# A nanobody against a Bacteroidota GIY-YIG domain protein

The starting nanobody lay across a hydrophobic strand of its target, a GIY-YIG domain-containing protein from Bacteroidota. CDR2 and the neighbouring framework covered that strand, while CDR3 reached toward an adjacent loop. All structures and binding effects described here were calculated, not measured.

Target: MEYVVYILYSRRFDKTYVGCTSSIISRFHSHNTYATKGWTVRYRPWEVIHIAFFDTKPEALSKEKWFKTGAGRRHKDTLVQAFLKSN

Starting nanobody: QVQLQESGGGLVQAGGSLRLSCAVSGSTFSKYGLGWYRQAPGKQREFVASIFYANSIQYRDSVKGRFTISRDNAKNTVYLQMNSLKPEDTAVYYCNAFYLFVEGGLTAARYWGQGTQVTVSS

The predicted pose of the binder on its target:
């Protein structure tokens, strides 16, 4: 089973969200449309700016955790800038 | 519908190099996430590399520093430059496109090519 670490960006509020799932389609739809609570609802709409693929859950969880470190946050900032230049 | 066609595979000696190409048909190439997977006989298909935007690149740890993924939006093509090849890199390599589309609701699709054989002899 494949696991995905994804980064969403809210252009309107300049916010990012890092998540991990084995079902990116359902999770993205929930963040942008169906969920009625949670702080991600507050910052809709979201766009996907990064997707990383992993063969195992531990690898995916390790990467998700890394994005929350200082180094990971710096990398996330570069991904946002690249997205804004392309869009 | 998106169609993907890989090319550039072949037989190479260990230490050698190959460049894989994947032509991607269909509109809006620039919006796809693109990647490479591989499958050796008797093993599960495994992730190799992906590119979503210029800075959104990921490599499998065992290929990092040896393989480089890139894309040419003008030619609707994604590449995998494979250097310092090892026998354990022997596999069928598959091109992959991943697409998220939000208009009127969430739509996502994943498209695969037919694969190209890479064989690295010792």
């Amino acid at each position: 089973m494949e696991y995905v670490v994804y980064i969403l960006y809210s252009r309107r509020f300049d916010k990012t969200y890092v998540g991990c799932t084995s079902s990116i389609i359902s999770r993205f739809h929930s963040h942008n449309t169906y969920a009625t609570k949670g702080w991600t609802v507050r910052y809709r709409p979201w766009e996907v700016i990064h997707i990383a693929f992993f063969d195992t859950k531990p690898e995916a969880l390790s990467k998700e955790k890394w994005f929350k470190t200082g180094a990971g946050r710096r990398h996330k900032d570069t991904l946002v800038q690249a997205f804004l230049k392309s869009n | 519908q998106v169609q993907l066609q890989e090319s550039g595979g072949g037989l190479v000696q260990a230490g050698g190099s190959l460049r894989l190409s994947c032509a991607v048909s269909g509109s809006t190439f620039s919006k796809y996430g693109l990647g490479w997977y591989r499958q050796a006989p008797g093993k599960q298909r495994e992730f190799v590399a992906s590119i979503f935007y210029a800075n959104s690149i990921q490599y499998r740890d065992s290929v990092k520093g040896r393989f480089t993924i890139s894309r040419d939006n003008a030619k609707n093509t994604v590449y995998l430059q494979m250097n310092s090849l090892k026998p354990e890199d022997t596999a069928v390599y598959y091109c992959n496109a991943f697409y998220l589309f939000v208009e009127g609701g969430l739509t996502a699709a994943r498209y695969w090519g037919q694969g190209t054989q890479v064989t690295v002899s010792s």

Residues are numbered sequentially along each chain, not by an antibody scheme. Binder Phe47, Phe52, Phe98 and Leu100 rested on the target stretch from Val48 to Phe53. Binder Arg60 and Arg110 formed salt bridges with target Asp55 and Glu2, respectively. A script chose the edits, applying each step to the incumbent, the best design so far.

## The strand and its adjacent loop

Step 1 changed binder phenylalanine 52, which lay against target Val48 and Ile49, to leucine. Predicted binding was unchanged, and the starting design stayed. Leucine met target Ile49 and His50, suggesting that this hydrophobic patch did not require an aromatic ring.

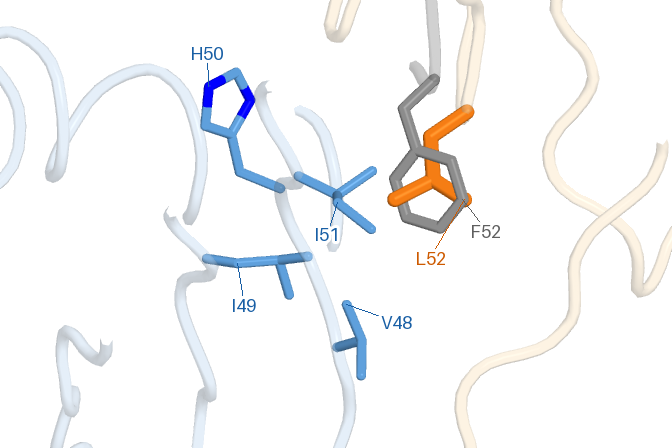
Phenylalanine 52 to leucine beside target Val48 to Ile51, with the old side chain gray, the new one orange and target residues blue. Dashes in these pictures mark polar contacts in a single prediction; the discussion ignores those that don't recur across predictions.

Step 2 took CDR3 alanine 108, which touched target Ile25, to serine, and alanine 109, which had no steady contact, to valine. The pair was predicted to be harmless but was not kept. Serine stayed against Ile25 and valine found no partner, so the interface apparently gained little.

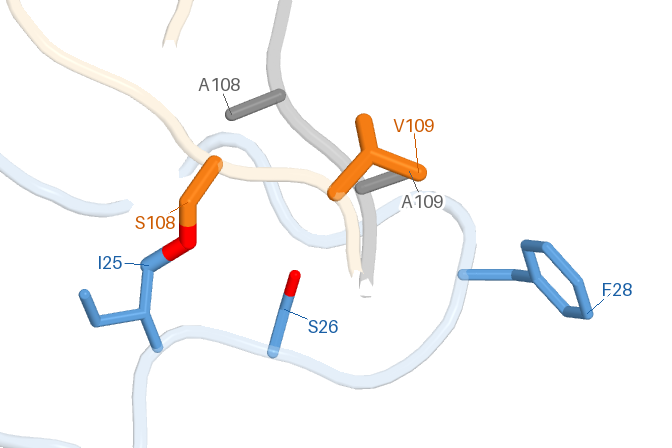
Alanine 108 to serine and alanine 109 to valine near target Ile25, Ser26 and Phe28, with the old binder overlaid on the new pose.

Step 3 repeated phenylalanine 52 to leucine and added serine 56 to lysine; the serine had hydrogen-bonded to target His50. This variant underperformed badly in silico and could not be placed reliably. Since leucine alone had been tolerated, suspicion fell on lysine, whose charge may have been unwelcome beside a largely nonpolar surface.

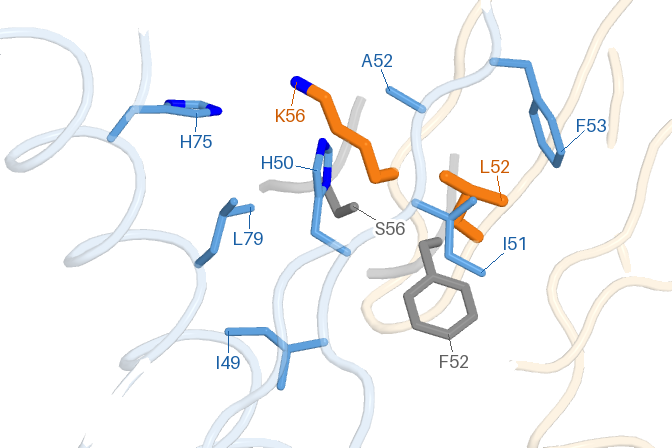
Phenylalanine 52 to leucine and serine 56 to lysine, with target Ile49 to Phe53, His75 and Leu79.

In step 4, binder phenylalanine 98 became histidine and leucine 106 became proline. The phenylalanine had contacted target Ile24, Ile51 and Phe53, and the leucine target Ile25, Phe28 and His29. The calculation disfavored the pair and gave no dependable pose. Either a more polar ring among hydrophobic residues or a proline constraining CDR3 could have been responsible.

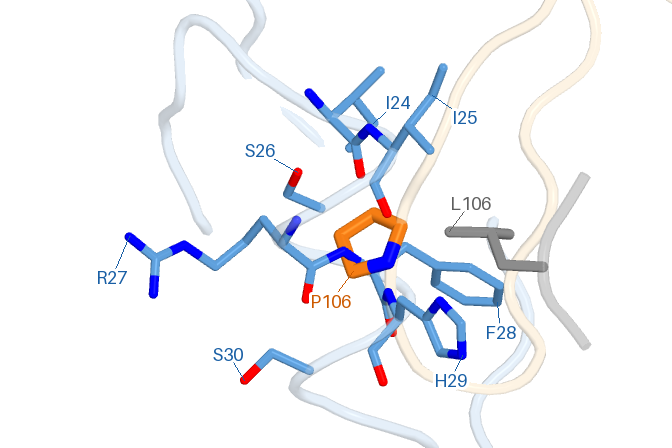
Leucine 106 to proline near target Ile24 to Ser30, with the variant overlaid on the earlier pose.

Step 5 combined CDR1 glycine 33 to alanine, at a position without steady contact, with alanine 108 to serine, beside target Ile25. The result was expected to be a much stronger binder and became the incumbent. Ala33 grazed target Ile51, and Ser108 now hydrogen-bonded to target His29. Binder Phe52, Phe98 and Leu100 also broadened their contacts. Serine had brought no gain in step 2, so alanine may have steadied the binding face, but it was never tested alone.

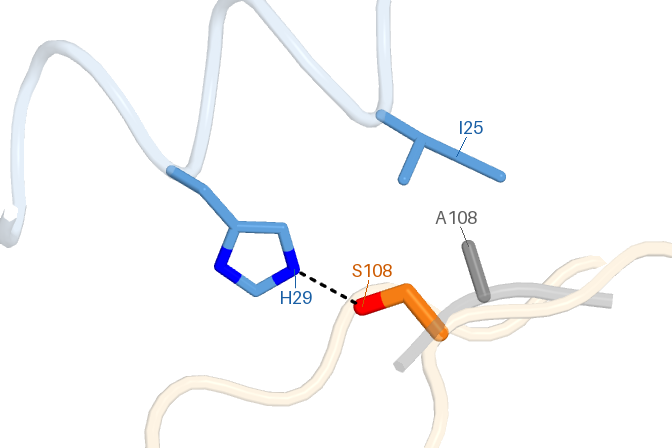
Alanine 108 to serine beside target Ile25 and His29.

## The helix edge and the hydrophobic centre

Step 6 changed binder serine 50, against target Phe53, to isoleucine, and tyrosine 53, against target Ile49, Phe83 and Asn87, to aspartate. The calculation showed no clear preference, so the incumbent stood. Isoleucine kept the Phe53 contact, while aspartate only brushed Ile49. The pose shifted, and new contacts elsewhere may have offset those lost.

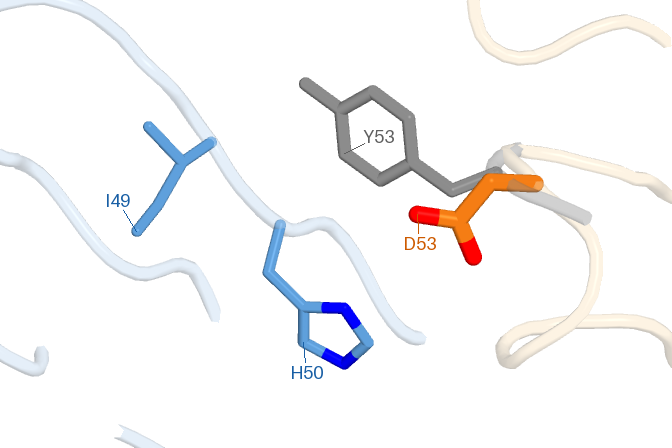
Tyrosine 53 to aspartate near target Ile49 and His50, with the old binder overlaid on the new pose.

Step 7 made a single edit, leucine 100 to threonine, where the binder's leucine touched target Ile24, Ile25, Phe28 and Val48. Predicted binding was reduced, and the edit was dropped. Threonine met Val48 and Ile51 but no longer reached the target loop, and binder Ser108 lost its hydrogen bond. A short, polar side chain probably filled this greasy space poorly.

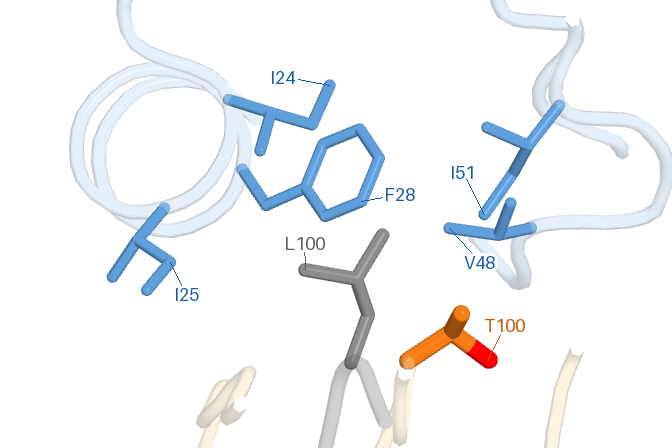
Leucine 100 to threonine among target Ile24, Ile25, Phe28, Val48 and Ile51.

Step 8 paired asparagine 55 to threonine with phenylalanine 101 to isoleucine. The asparagine had hydrogen-bonded to target Thr78 and leaned on Leu79; the phenylalanine had skimmed target Phe28 and His29. Together the edits were predicted to be harmful and were discarded. Thr55 lacked the hydrogen bonds, Ile101 remained peripheral, and binder Leu100 and Ser108 lost contacts. Either edit could have contributed.

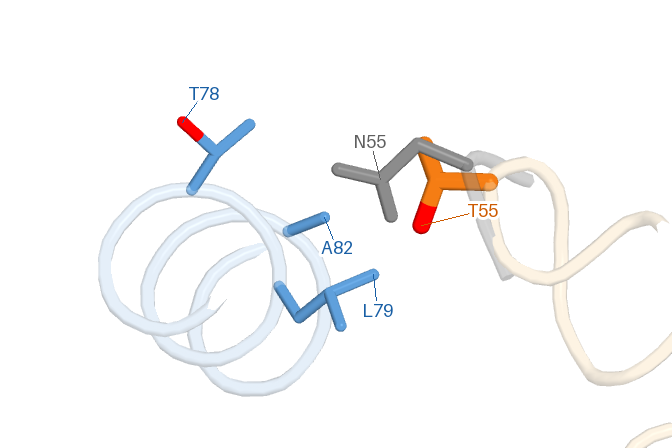
Asparagine 55 to threonine beside target Thr78, Leu79 and Ala82.

Step 9 took the same asparagine 55 to alanine, and valine 102, which rested on target Phe28, to proline. The variant performed about as well as the incumbent in silico and did not replace it. In a shifted pose, Pro102 reached target Leu8, Trp46 and Val48, while Ala55 made only glancing contact. The hydrogen bonds to Thr78 therefore seemed dispensable, at least with this new packing.

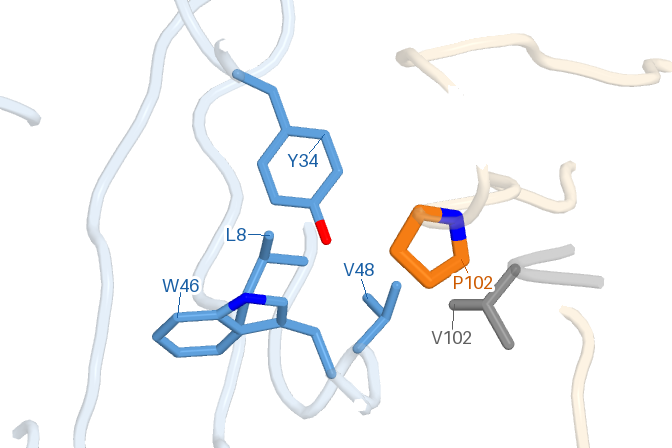
Valine 102 to proline near target Leu8, Tyr34, Trp46 and Val48, with the old binder overlaid on the new pose.

Step 10 changed glutamine 58 to tyrosine and leucine 100 to tryptophan. The glutamine had lain over target Ala52 and Phe53, hydrogen-bonding to the latter's backbone, and the leucine had bridged the target's loop and strand. A far weaker binder was expected, and no credible pose emerged. The larger rings may have crowded the interface or cost the backbone bond, though their effects could not be separated.

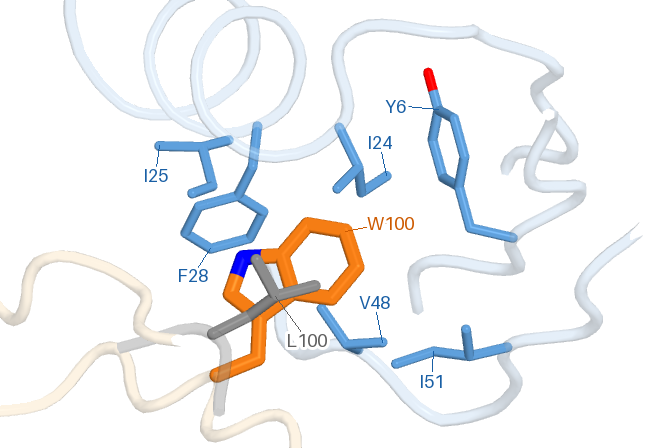
Leucine 100 to tryptophan among target Tyr6, Ile24, Ile25, Phe28, Val48 and Ile51.

In step 11, binder phenylalanine 52, spanning target Val48 to Ile51, became methionine, and tyrosine 53, against target Ile49, Phe83 and Asn87, became histidine. Predicted binding held level, leaving the incumbent in place. Methionine covered the same stretch, and histidine hydrogen-bonded to the Ile49 backbone. Again, a nonaromatic hydrophobe seemed sufficient at position 52.

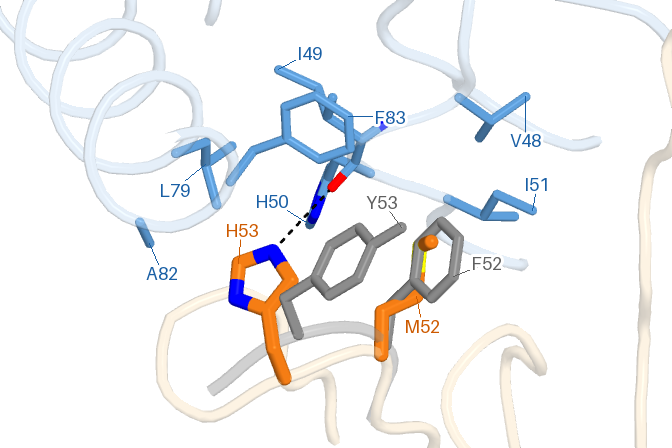
Phenylalanine 52 to methionine and tyrosine 53 to histidine, with target Val48 to Ile51, Leu79, Ala82 and Phe83.

Step 12 changed asparagine 55, the partner of target Thr78, to proline, and phenylalanine 98, against target Ile24, Ile25, Ile51 and Phe53, to glycine. The calculation strongly disfavored the combination. Proline touched target Ala82, glycine made no lasting contact, and the pose moved. Binder Tyr99 took over some of the vacated surface, but binder Tyr37 and Gln58 lost hydrogen bonds. Removing the central ring was a plausible cause, although proline may also have distorted CDR2.

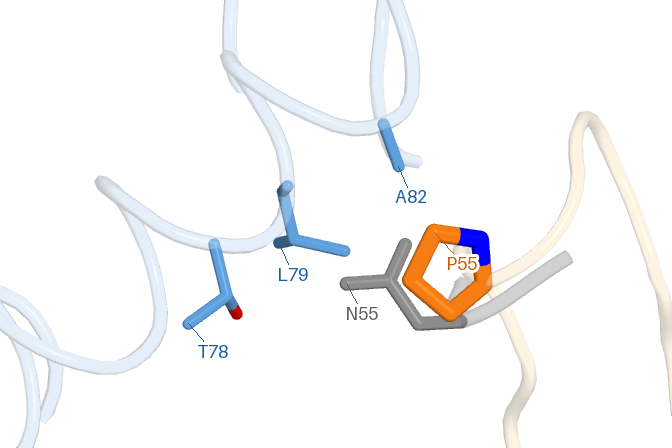
Asparagine 55 to proline beside target Thr78, Leu79 and Ala82.

Step 13 tested serine 56 to leucine, at the binder position hydrogen-bonded to target His50. The edit was predicted to be harmless and was not retained. Leucine gave up that bond and settled against target Leu79. This suggested that lysine's trouble in step 3 came from its charge or length more than from losing the serine.

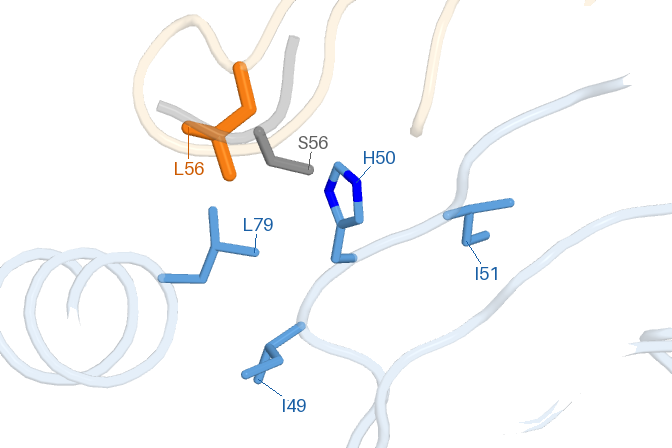
Serine 56 to leucine near target Ile49, His50, Ile51 and Leu79.

## CDR3 along the target's edge strand

Step 14 brought together phenylalanine 52 to leucine, over target Val48 to Ile51, and alanine 109 to valine, where alanine had grazed target Ile25. The variant outperformed the incumbent in silico and replaced it. The pose shifted: Leu52 covered target Ile49 to Ile51, Val109 met target His31, and binder Phe98 and Leu100 reached target Val4 and Tyr6, respectively. Both edits had appeared in neutral steps, so the benefit probably depended on their combination or on the edits inherited from step 5.

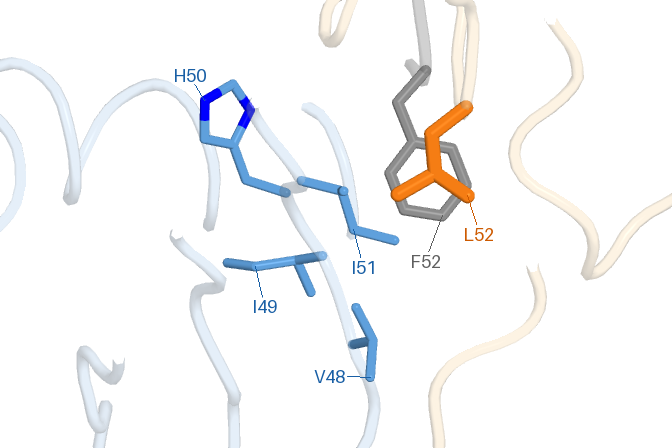
Phenylalanine 52 to leucine against target Val48 to Ile51.

Step 15 changed only glycine 105, which lay loosely near target Thr33, Tyr34 and Thr36, to arginine. Predicted binding improved, giving a new incumbent. Arginine lay against Thr33 without forming a salt bridge. Binder Val102 gained contact with target Trp39, and Ser108 hydrogen-bonded to target Tyr34. Added packing and a less flexible CDR3 were the likely reasons.

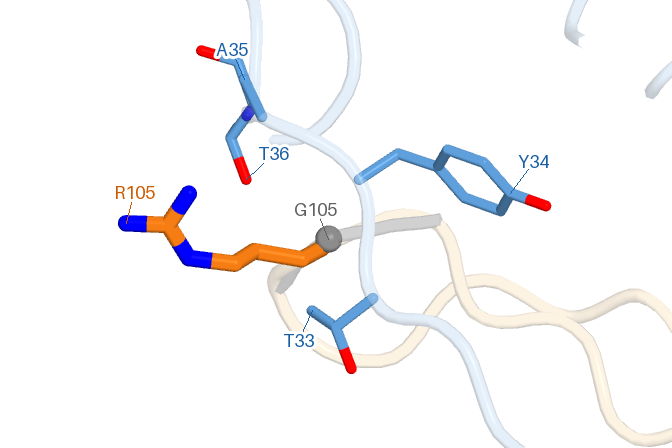
Glycine 105 to arginine beside target Thr33 to Thr36.

Step 16 changed arginine 110 to isoleucine and tyrosine 111 to leucine. The arginine had formed a salt bridge with target Glu2, a hydrogen bond with Ser23 and a backbone pairing with Ser30; the tyrosine had rested on target His29. Predicted binding fell sharply, and the pair was rejected. Leucine still met His29, but isoleucine merely touched Ser23, and binder Tyr37 also lost its bond to Glu2. Loss of this polar network was the likeliest explanation, though neither edit was isolated.

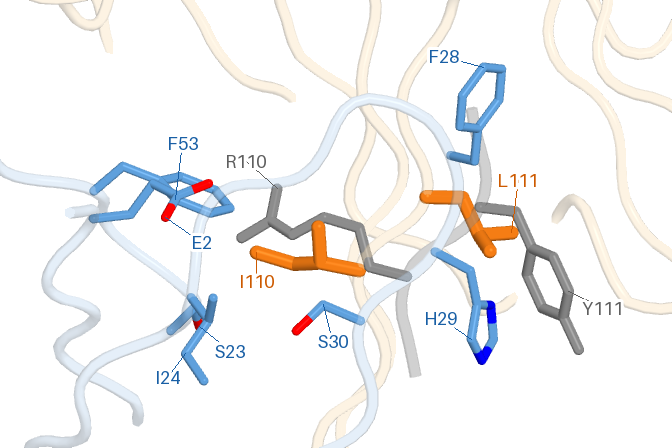
Arginine 110 to isoleucine and tyrosine 111 to leucine, with target Glu2, Ser23, Ile24, Phe28 to Ser30 and Phe53.

Step 17 took binder valine 109, against target His31, to threonine. The calculation favored neither, and valine stayed. Threonine kept the contact, suggesting that its similar branched shape was enough.

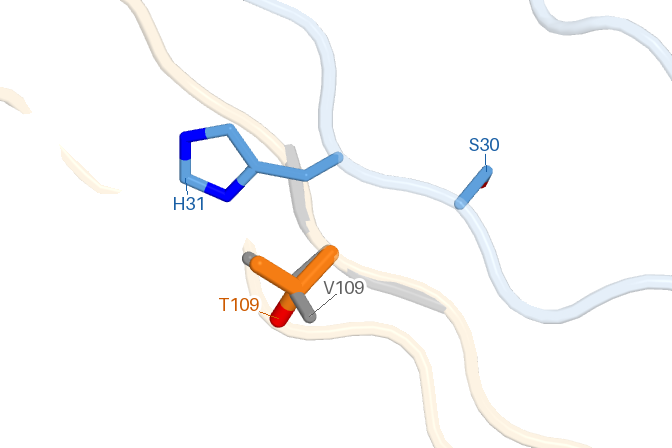
Valine 109 to threonine beside target Ser30 and His31.

## What the target wants

The best design was the incumbent from step 15, carrying glycine 33 to alanine, phenylalanine 52 to leucine, glycine 105 to arginine, alanine 108 to serine and alanine 109 to valine. It was expected to be a much stronger binder than the start, and its interface was modelled with confidence.

Final nanobody: QVQLQESGGGLVQAGGSLRLSCAVSGSTFSKYALGWYRQAPGKQREFVASILYANSIQYRDSVKGRFTISRDNAKNTVYLQMNSLKPEDTAVYYCNAFYLFVEGRLTSVRYWGQGTQVTVSS

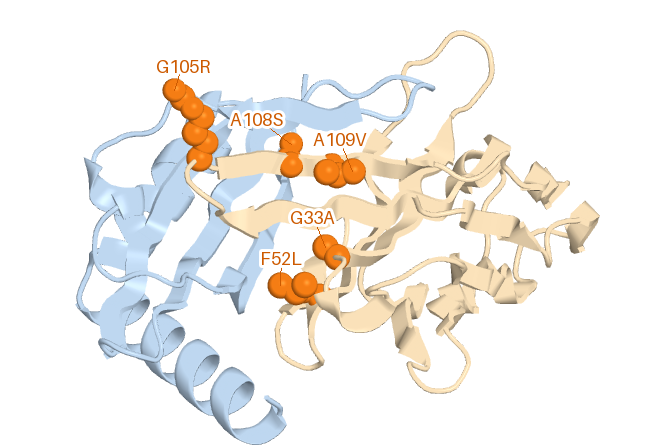
The final complex, with the target pale blue, the binder pale orange and side chains that differ from the start as orange spheres.

The predictions favored a hydrophobic centre, with binder Phe98 against target Val4, Ile51 and Phe53, and Leu100 against target Tyr6 and Val48. Binder position 52 accepted phenylalanine, leucine or methionine, and alanine at 33 accompanied the largest gain. Around the centre, the calculations supported keeping binder Arg110 and Tyr37 on target Glu2, and Gln58 on the target Phe53 backbone.

They also favored CDR3 running along target Ser30 to Tyr34, paired through the backbone at binder positions 106, 108 and 110. That arrangement suited arginine at 105, a hydrogen-bonding serine at 108 and a small branched residue at 109. Binder positions 50, 53 and 56 appeared more forgiving.

The predictions argued against threonine at binder position 100 and, less directly, lysine at 56. On the evidence of paired edits only, they also discouraged a polar or absent side chain at 98, bulky rings at 58 and 100, proline at 55 or 106, and removal of the charge at 110.